Nanobody mutations against 6-carboxy-5,6,7,8-tetrahydropterin synthase

The nanobody covers a largely helical surface of 6-carboxy-5,6,7,8-tetrahydropterin synthase, an enzyme from a marine sediment metagenome. Leucine, proline and tyrosine side chains form a nonpolar patch there, with charged residues and loops alongside.

Target sequence: MIITISRSIEIDAGHRVPFHISKCKHLHGHRWKITAFLRAECVVPDDMRAADSGMVLDYGVLKSIMMEHIHDVFDHRMILWAEDPIQCFRDKIYVVTALIPNQPLDEYLEMTEEGLGTSVVVVPMIPTAENLARYWAELIDPYIRAKLAAPARLIGLEVQETPNSTATHWIE

Starting nanobody: QVQLVESGGGLVQAGGSLRLSCAASGSSIRYMIVGWYRQAPGKQRELVAAIPFGDDIVYADSVKGRFTLSRDNAKNTVYLQMNSLKPEDTAVYYCNVKGASEYWGQGTQVTVSS

A model of the two together, with the target as the first chain:
Amino acid sequence: MIITISRSIEIDAGHRVPFHISKCKHLHGHRWKITAFLRAECVVPDDMRAADSGMVLDYGVLKSIMMEHIHDVFDHRMILWAEDPIQCFRDKIYVVTALIPNQPLDEYLEMTEEGLGTSVVVVPMIPTAENLARYWAELIDPYIRAKLAAPARLIGLEVQETPNSTATHWIE
Amino acid sequence: QVQLVESGGGLVQAGGSLRLSCAASGSSIRYMIVGWYRQAPGKQRELVAAIPFGDDIVYADSVKGRFTLSRDNAKNTVYLQMNSLKPEDTAVYYCNVKGASEYWGQGTQVTVSS
Repeated sequence: MIITISRSIEIDAGHRVPFHISKCKHLHGHRWKITAFLRAECVVPDDMRAADSGMVLDYGVLKSIMMEHIHDVFDHRMILWAEDPIQCFRDKIYVVTALIPNQPLDEYLEMTEEGLGTSVVVVPMIPTAENLARYWAELIDPYIRAKLAAPARLIGLEVQETPNSTATHWIE
Repeated sequence: QVQLVESGGGLVQAGGSLRLSCAASGSSIRYMIVGWYRQAPGKQRELVAAIPFGDDIVYADSVKGRFTLSRDNAKNTVYLQMNSLKPEDTAVYYCNVKGASEYWGQGTQVTVSS
């Protein structure tokens, strides 16, 4: 029997879509709802007392992966594209702590005396809901593969940017 | 935009070591998810190791303790040090980076003889 399992988390994060002619070009924020979808084969044993009867994935493991690698990284942060022109501002007046995917989480440049320092998270694409859905799926997929029994696989990730705006990345 | 060139594959005896390199050109891979995948004949491509974020590295269970993934951002290069090689490590190894788009190397053959 093949089943689909889902788990959601929420973050508060800002972003912008540079070069856009709409209001999306401004720094702004959302309460994002992020849902991972997993598919696996569920075997119903002849003995219904079997400890793992009907269980595909421990929901606690999936939640931990999403919390550690999405929530704790992105929550309460500004999500900026690595090549966003606004990044040049970081070098002028303000010290910005930047999280870089291939660097330690606490990497930063300087502190300001006026409390103008802030933290950002840097991503390799324009952080639209569509692009973040793909990015967050790609980010957690290695951890899912490493921590789960072979038949369970991430099949998609949904990003709800607002109550009425949802983007879903399906993995072929 | 990103071109990946793998090197360092070859034939080695069981217990031996190889170091794979993946040189990227066209754009910096500094902010990208980087990793190595492998595919043995008749099998699906499987994850070997990845750096999804920060300095956290994910290894497949079959290679933990034997393989080491690293990245040198100044050289725009990803490495896979493979120690204590076994015949079951025989596969084509592919470098992978994921940024605005996904990029794959051409693959490099690793053959471990007993």

All structures and binding effects here are computed by a predictive model, not measured. Numbering is sequential along each chain and follows no antibody scheme. Each trial mutates the working design, the best nanobody so far, and only a superior variant replaces it. Residues belong to the nanobody unless marked as the target's.

Trial 1 changes Tyr31 to Leu, Phe53 to Ser and Asp56 to Tyr. Tyr31 in CDR1 rests on target Ala82, Val122 and Pro124. In CDR2, Phe53 meets target Val73 and Val121, while Asp56 hydrogen-bonds to target Tyr143 near the like-charged target Glu68. The combination is predicted to diminish binding. Leu31 meets target Thr97 and Val122, Ser53 hydrogen-bonds to the backbone of target Ala98, and Tyr56 leans on target Tyr143. Lost nonpolar packing may outweigh the new bond.

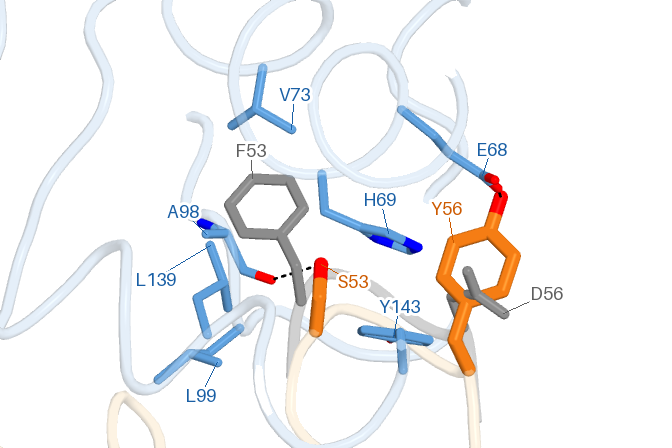
Phe53 to Ser and Asp56 to Tyr (old side chains gray, new orange) near target Ala98 and Tyr143 (blue). Here and below, any dashes link polar atoms that lie close in one sampled model; a bond that most other predictions lack is treated as absent in the text.

Trial 2 changes Phe53 to Ile, Gly54 to His and Gly99 to Met. Phe53 lies against the two target valines, Gly54 grazes target Ile100, and Gly99 in CDR3 has a backbone hydrogen bond with target Arg134. The variant is far inferior by the score. No reliable pose emerges, possibly because the glycine sites lack room for side chains.

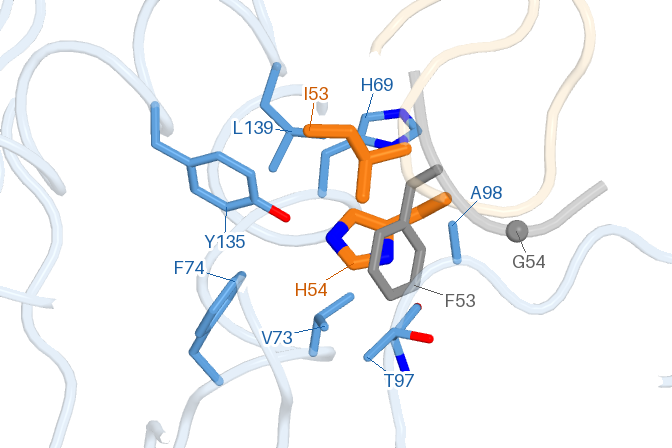
Phe53 to Ile and Gly54 to His near target Val73 and Ala98.

Trial 3 changes Tyr31 to Leu and Ser101 to Gly. Tyr31 contacts target Ala82, Val122 and Pro124, and Ser101 only brushes target Arg134. The pair is predicted to boost binding and is carried forward. Leu31 settles against target Leu99 and Val122, suitable neighbours for an aliphatic side chain, while glycine may relax CDR3. Either mutation could be responsible.

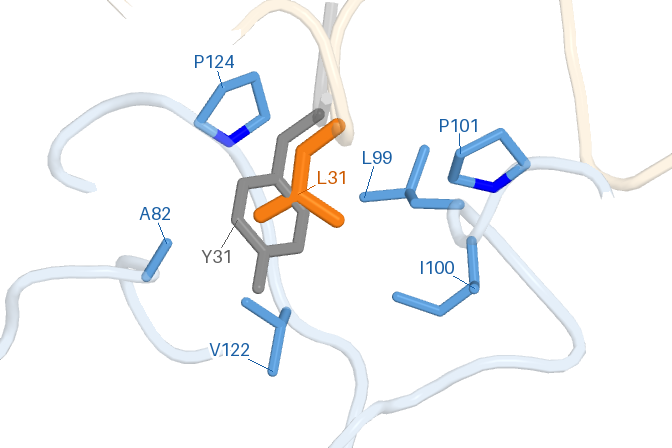
Tyr31 to Leu near target Leu99 and Val122.

Trial 4 changes Arg30 to Tyr and Pro52 to Leu. Arg30 skims the target loop around Ile100, and Pro52 sits on target Pro142 and Tyr143. This is predicted to diminish binding greatly. The nanobody cannot be placed confidently, perhaps because proline's rigid ring helps shape CDR2.

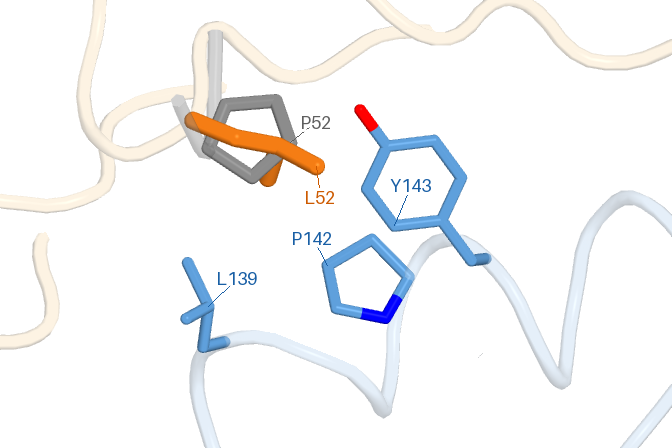
Pro52 to Leu near target Leu139, Pro142 and Tyr143.

Trial 5 changes Gly54 to Met, Asp56 to Arg and Gly101 to Thr. Gly54 lightly touches the target loop around Pro101, Asp56 bonds to target Tyr143, and Gly101 brushes target Arg134. By the score, the result is far inferior. Met54 contacts target Pro101, and Arg56 forms a salt bridge with target Glu68. These favorable-looking contacts do not explain the loss.

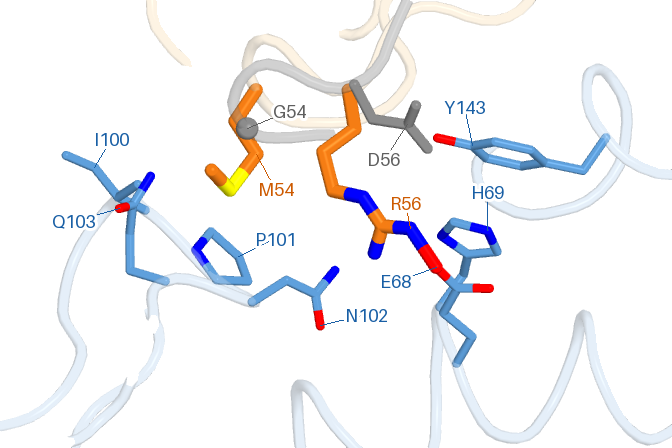
Asp56 to Arg and Gly54 to Met near target Glu68, His69 and Pro101.

Trial 6 changes Ile33 to Tyr, Asp56 to Gln and Ala100 to Ser. Ile33 lies on target Tyr135, Glu138 and Leu139, Asp56 bonds to target Tyr143, and Ala100 has a backbone bond with target Arg134. The variant is superior by the score and becomes the working design. Tyr33 meets target Pro142, while Gln56 and Ser100 have backbone bonds with target Tyr143 and Arg134, respectively. Pro52 gains target Leu139 and Phe53 gains target Pro124 and Glu138, though Ala50 leaves target Pro142. Together the mutations may seat CDR2 more snugly.

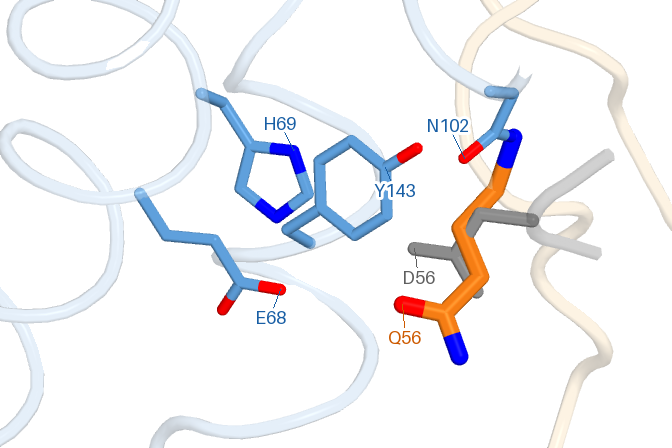
Asp56 to Gln near target Glu68 and Tyr143.

Trial 7 changes Arg30 to Lys and Phe53 to Val. Arg30 grazes target Ile100, whereas Phe53 now spans target Pro124, Tyr135, Glu138 and Leu139. The pair is predicted to diminish binding sharply, leaving the pose uncertain. Valine is probably too short to cover that patch.

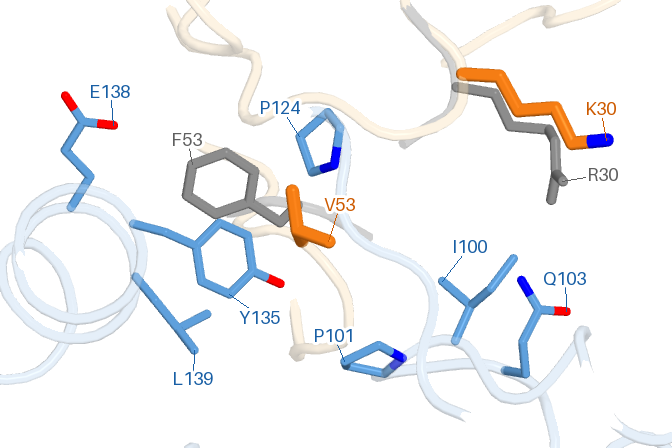
Phe53 to Val and Arg30 to Lys, overlaid on the earlier pose, near target Ile100 and Tyr135.

Trial 8 changes Phe53 to Ile, Asp55 to Glu and Gly99 to Lys. Phe53 covers the same patch, and Gly99 bonds to target Arg134. Asp55 hydrogen-bonds to target His69 and rests against target Leu139 and Tyr143. The variant is far inferior by the score. Without a dependable pose, the missing aromatic ring is only one possible cause.

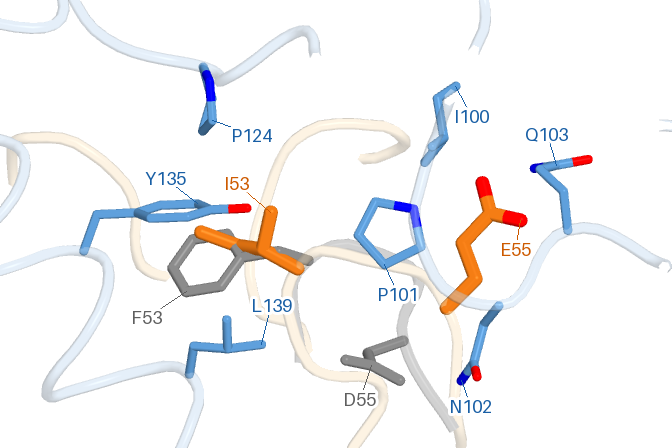
Phe53 to Ile and Asp55 to Glu, overlaid on the earlier pose, near target Tyr135 and Leu139.

Trial 9 changes Tyr33 to Trp, Asp55 to Asn and Gly99 to Ser, at sites touching target Pro142, His69 and Arg134, respectively. This is predicted to diminish binding greatly. Trp33 adds a hydrogen bond to the backbone of target Glu138, which also gains a salt bridge with nanobody Lys98. However, Asn55 loses target His69 and Tyr143, which may cost more than those additions provide.

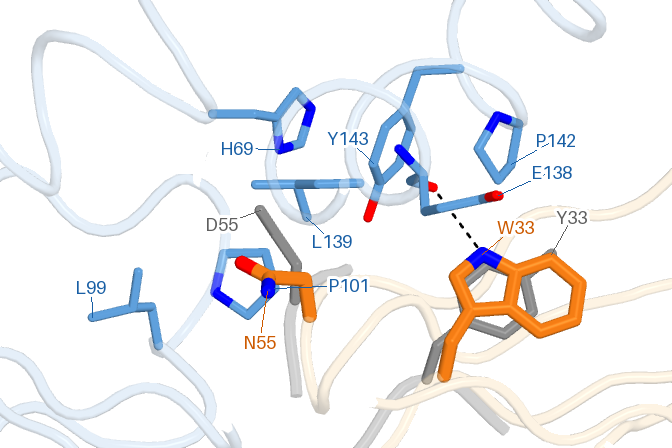
Asp55 to Asn and Tyr33 to Trp near target His69, Glu138 and Pro142.

Trial 10 changes Phe53 to Asn, on the nonpolar patch, and Gln56 to Asp, at the backbone bond with target Tyr143. The result is far inferior by the score and has no settled pose. Polar asparagine probably suits the patch poorly, and aspartate may repel target Glu68.

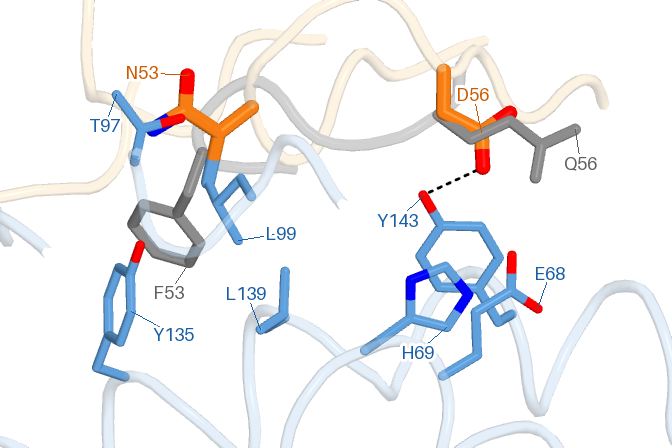
Phe53 to Asn and Gln56 to Asp near target Glu68, Tyr135 and Tyr143.

Trial 11 changes Asp55 to Ala, Ser100 to Lys and Gly101 to Leu. Asp55 bonds to target His69, and the other two adjoin target Arg134. The set is predicted to diminish binding steeply. Lys100 and Leu101 preserve their predecessors' contacts, but Ala55 hardly reaches the target, making its lost bond and packing a plausible cause.

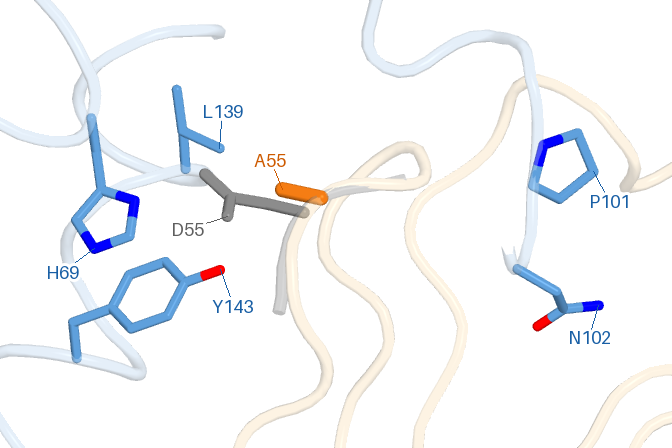
Asp55 to Ala near target His69, Leu139 and Tyr143.

Trial 12 changes Gly54 to Phe, Asp55 to Leu and Tyr59 to Asp. Gly54 skims target Pro101 and Gln103, Asp55 engages target His69, and Tyr59 grazes target Ala146. By the score, this is far inferior. Its placement is uncertain, but a leucine side chain cannot supply aspartate's hydrogen bond.

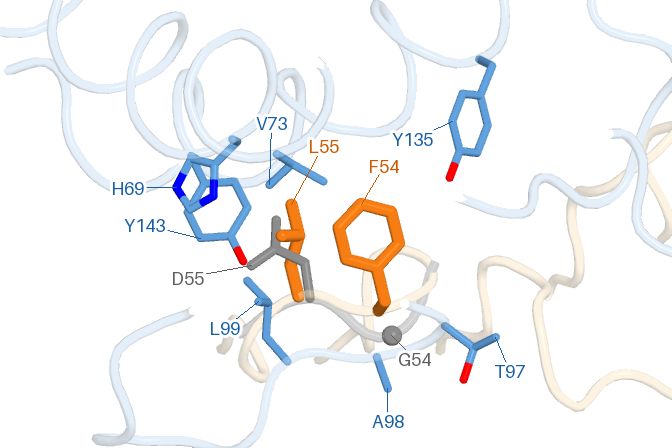
Asp55 to Leu and Gly54 to Phe near target His69 and Ala98.

Trial 13 changes Val58 to Leu, Ser100 to Ile and Gly101 to Gln. Val58 sits on target Pro142 and Tyr143, and the others lie by target Arg134. The mutations are predicted to diminish binding greatly. No trustworthy pose results, and since every replacement is larger, crowding is possible.

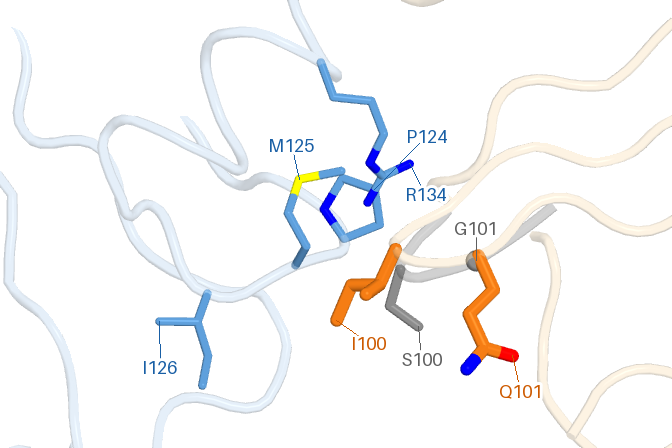
Ser100 to Ile and Gly101 to Gln, overlaid on the earlier pose, near target Met125 and Arg134.

Trial 14 changes Arg30 to Phe, Asp55 to Phe and Gln56 to Leu. Arg30 brushes target Ile100, while Asp55 and Gln56 bond with target His69 and Tyr143, respectively. The variant is far inferior by the score and cannot be positioned reliably. This part of CDR2 may need polar side chains.

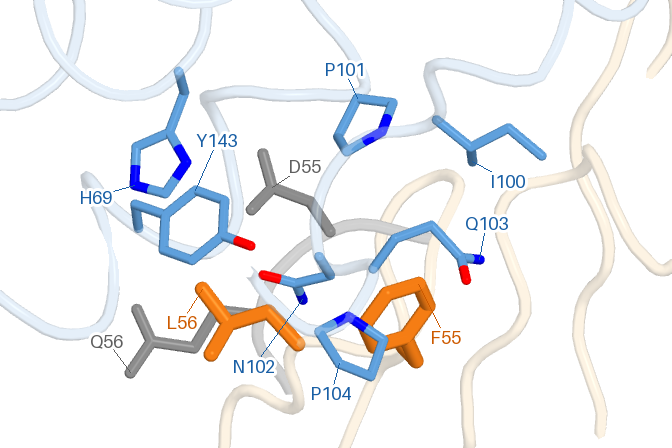
Asp55 to Phe and Gln56 to Leu, overlaid on the earlier pose, near target His69 and Tyr143.

Trial 15 changes Leu31 to His, Phe53 to Leu and Ser100 to Thr. Leu31 now only grazes target Ala82, Val122 and Pro124, Phe53 covers the nonpolar patch, and Ser100 bonds to target Arg134. This is predicted to diminish binding sharply, with no clear pose. Hydrophobicity alone may not replace phenylalanine's flat ring.

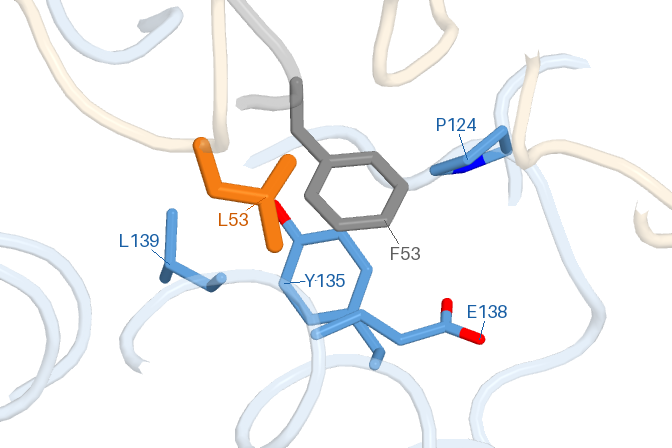
Phe53 to Leu, overlaid on the earlier pose, near target Pro124, Tyr135 and Leu139.

Trial 16 changes Leu31 to Tyr, Ile57 to Thr and Glu102 to Asp. Leu31 makes those same faint contacts, and the other two have no consistent target partner. The set is predicted to boost binding and is kept. Tyr31 lies against target Ala82, Thr97 and Val122, while Thr57 and Asp102 still lack steady contacts. The ring may fill space that leucine leaves open, although indirect effects of the other mutations remain possible.

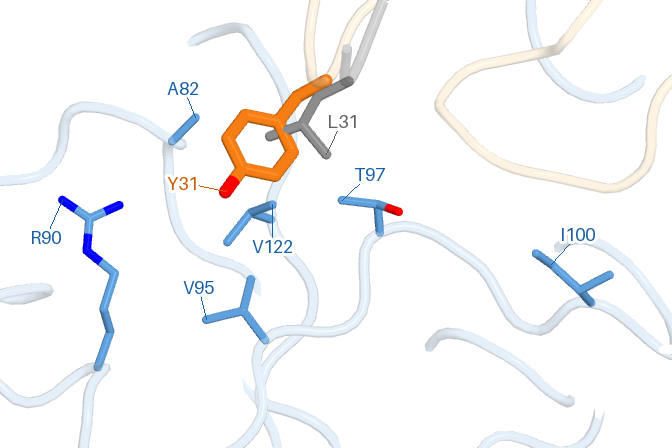
Leu31 to Tyr near target Ala82, Thr97 and Val122.

Trial 17 changes Tyr33 to Val, Gly99 to Tyr and Ser100 to Ala. Tyr33 rests on target Pro142, and the others have backbone bonds with target Arg134. The variant is far inferior by the score. Its pose is unresolved, though bulk in place of Gly99 could distort CDR3.

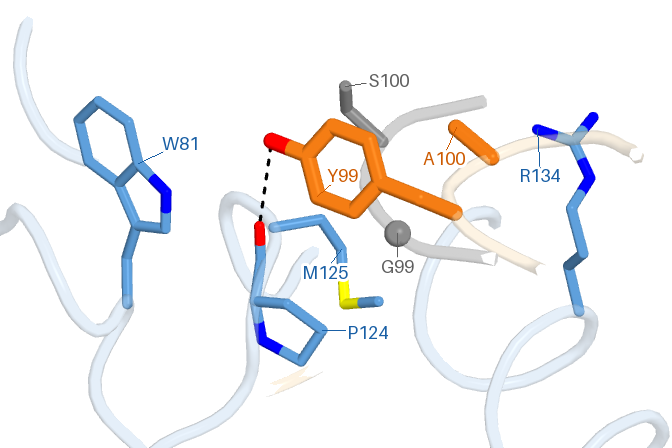
Gly99 to Tyr and Ser100 to Ala near target Met125 and Arg134.

The best design comes from trial 16 and is far superior to the start by the score, with a confidently predicted interface. It carries Ile33 to Tyr, Asp56 to Gln, Ile57 to Thr, Ala100 to Ser, Ser101 to Gly and Glu102 to Asp, with Tyr31 restored.

Final nanobody: QVQLVESGGGLVQAGGSLRLSCAASGSSIRYMYVGWYRQAPGKQRELVAAIPFGDQTVYADSVKGRFTLSRDNAKNTVYLQMNSLKPEDTAVYYCNVKGSGDYWGQGTQVTVSS

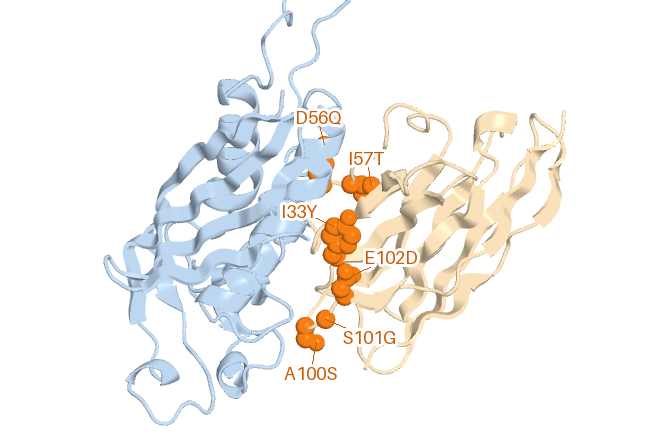
The final complex, with the target pale blue, the nanobody pale orange and side chains differing from the start as orange spheres.

The predictions favor a binder centred on CDR2, with aromatic Phe53 across target Pro124, Tyr135, Glu138 and Leu139, and short, acidic Asp55 at target His69. Compact Pro52 and Val58 cover target Pro142 and Tyr143, beside neutral, polar Gln56. Tyr31 and Tyr33 add aromatic packing, while small Gly99 and Ser100 hold backbone bonds with target Arg134. The predictions argue against replacing Phe53 or Asp55, even conservatively, or enlarging Gly54, Gly99 or Gly101. Every such variant is inferior by the score, although each carries other mutations too, so these preferences remain inferences.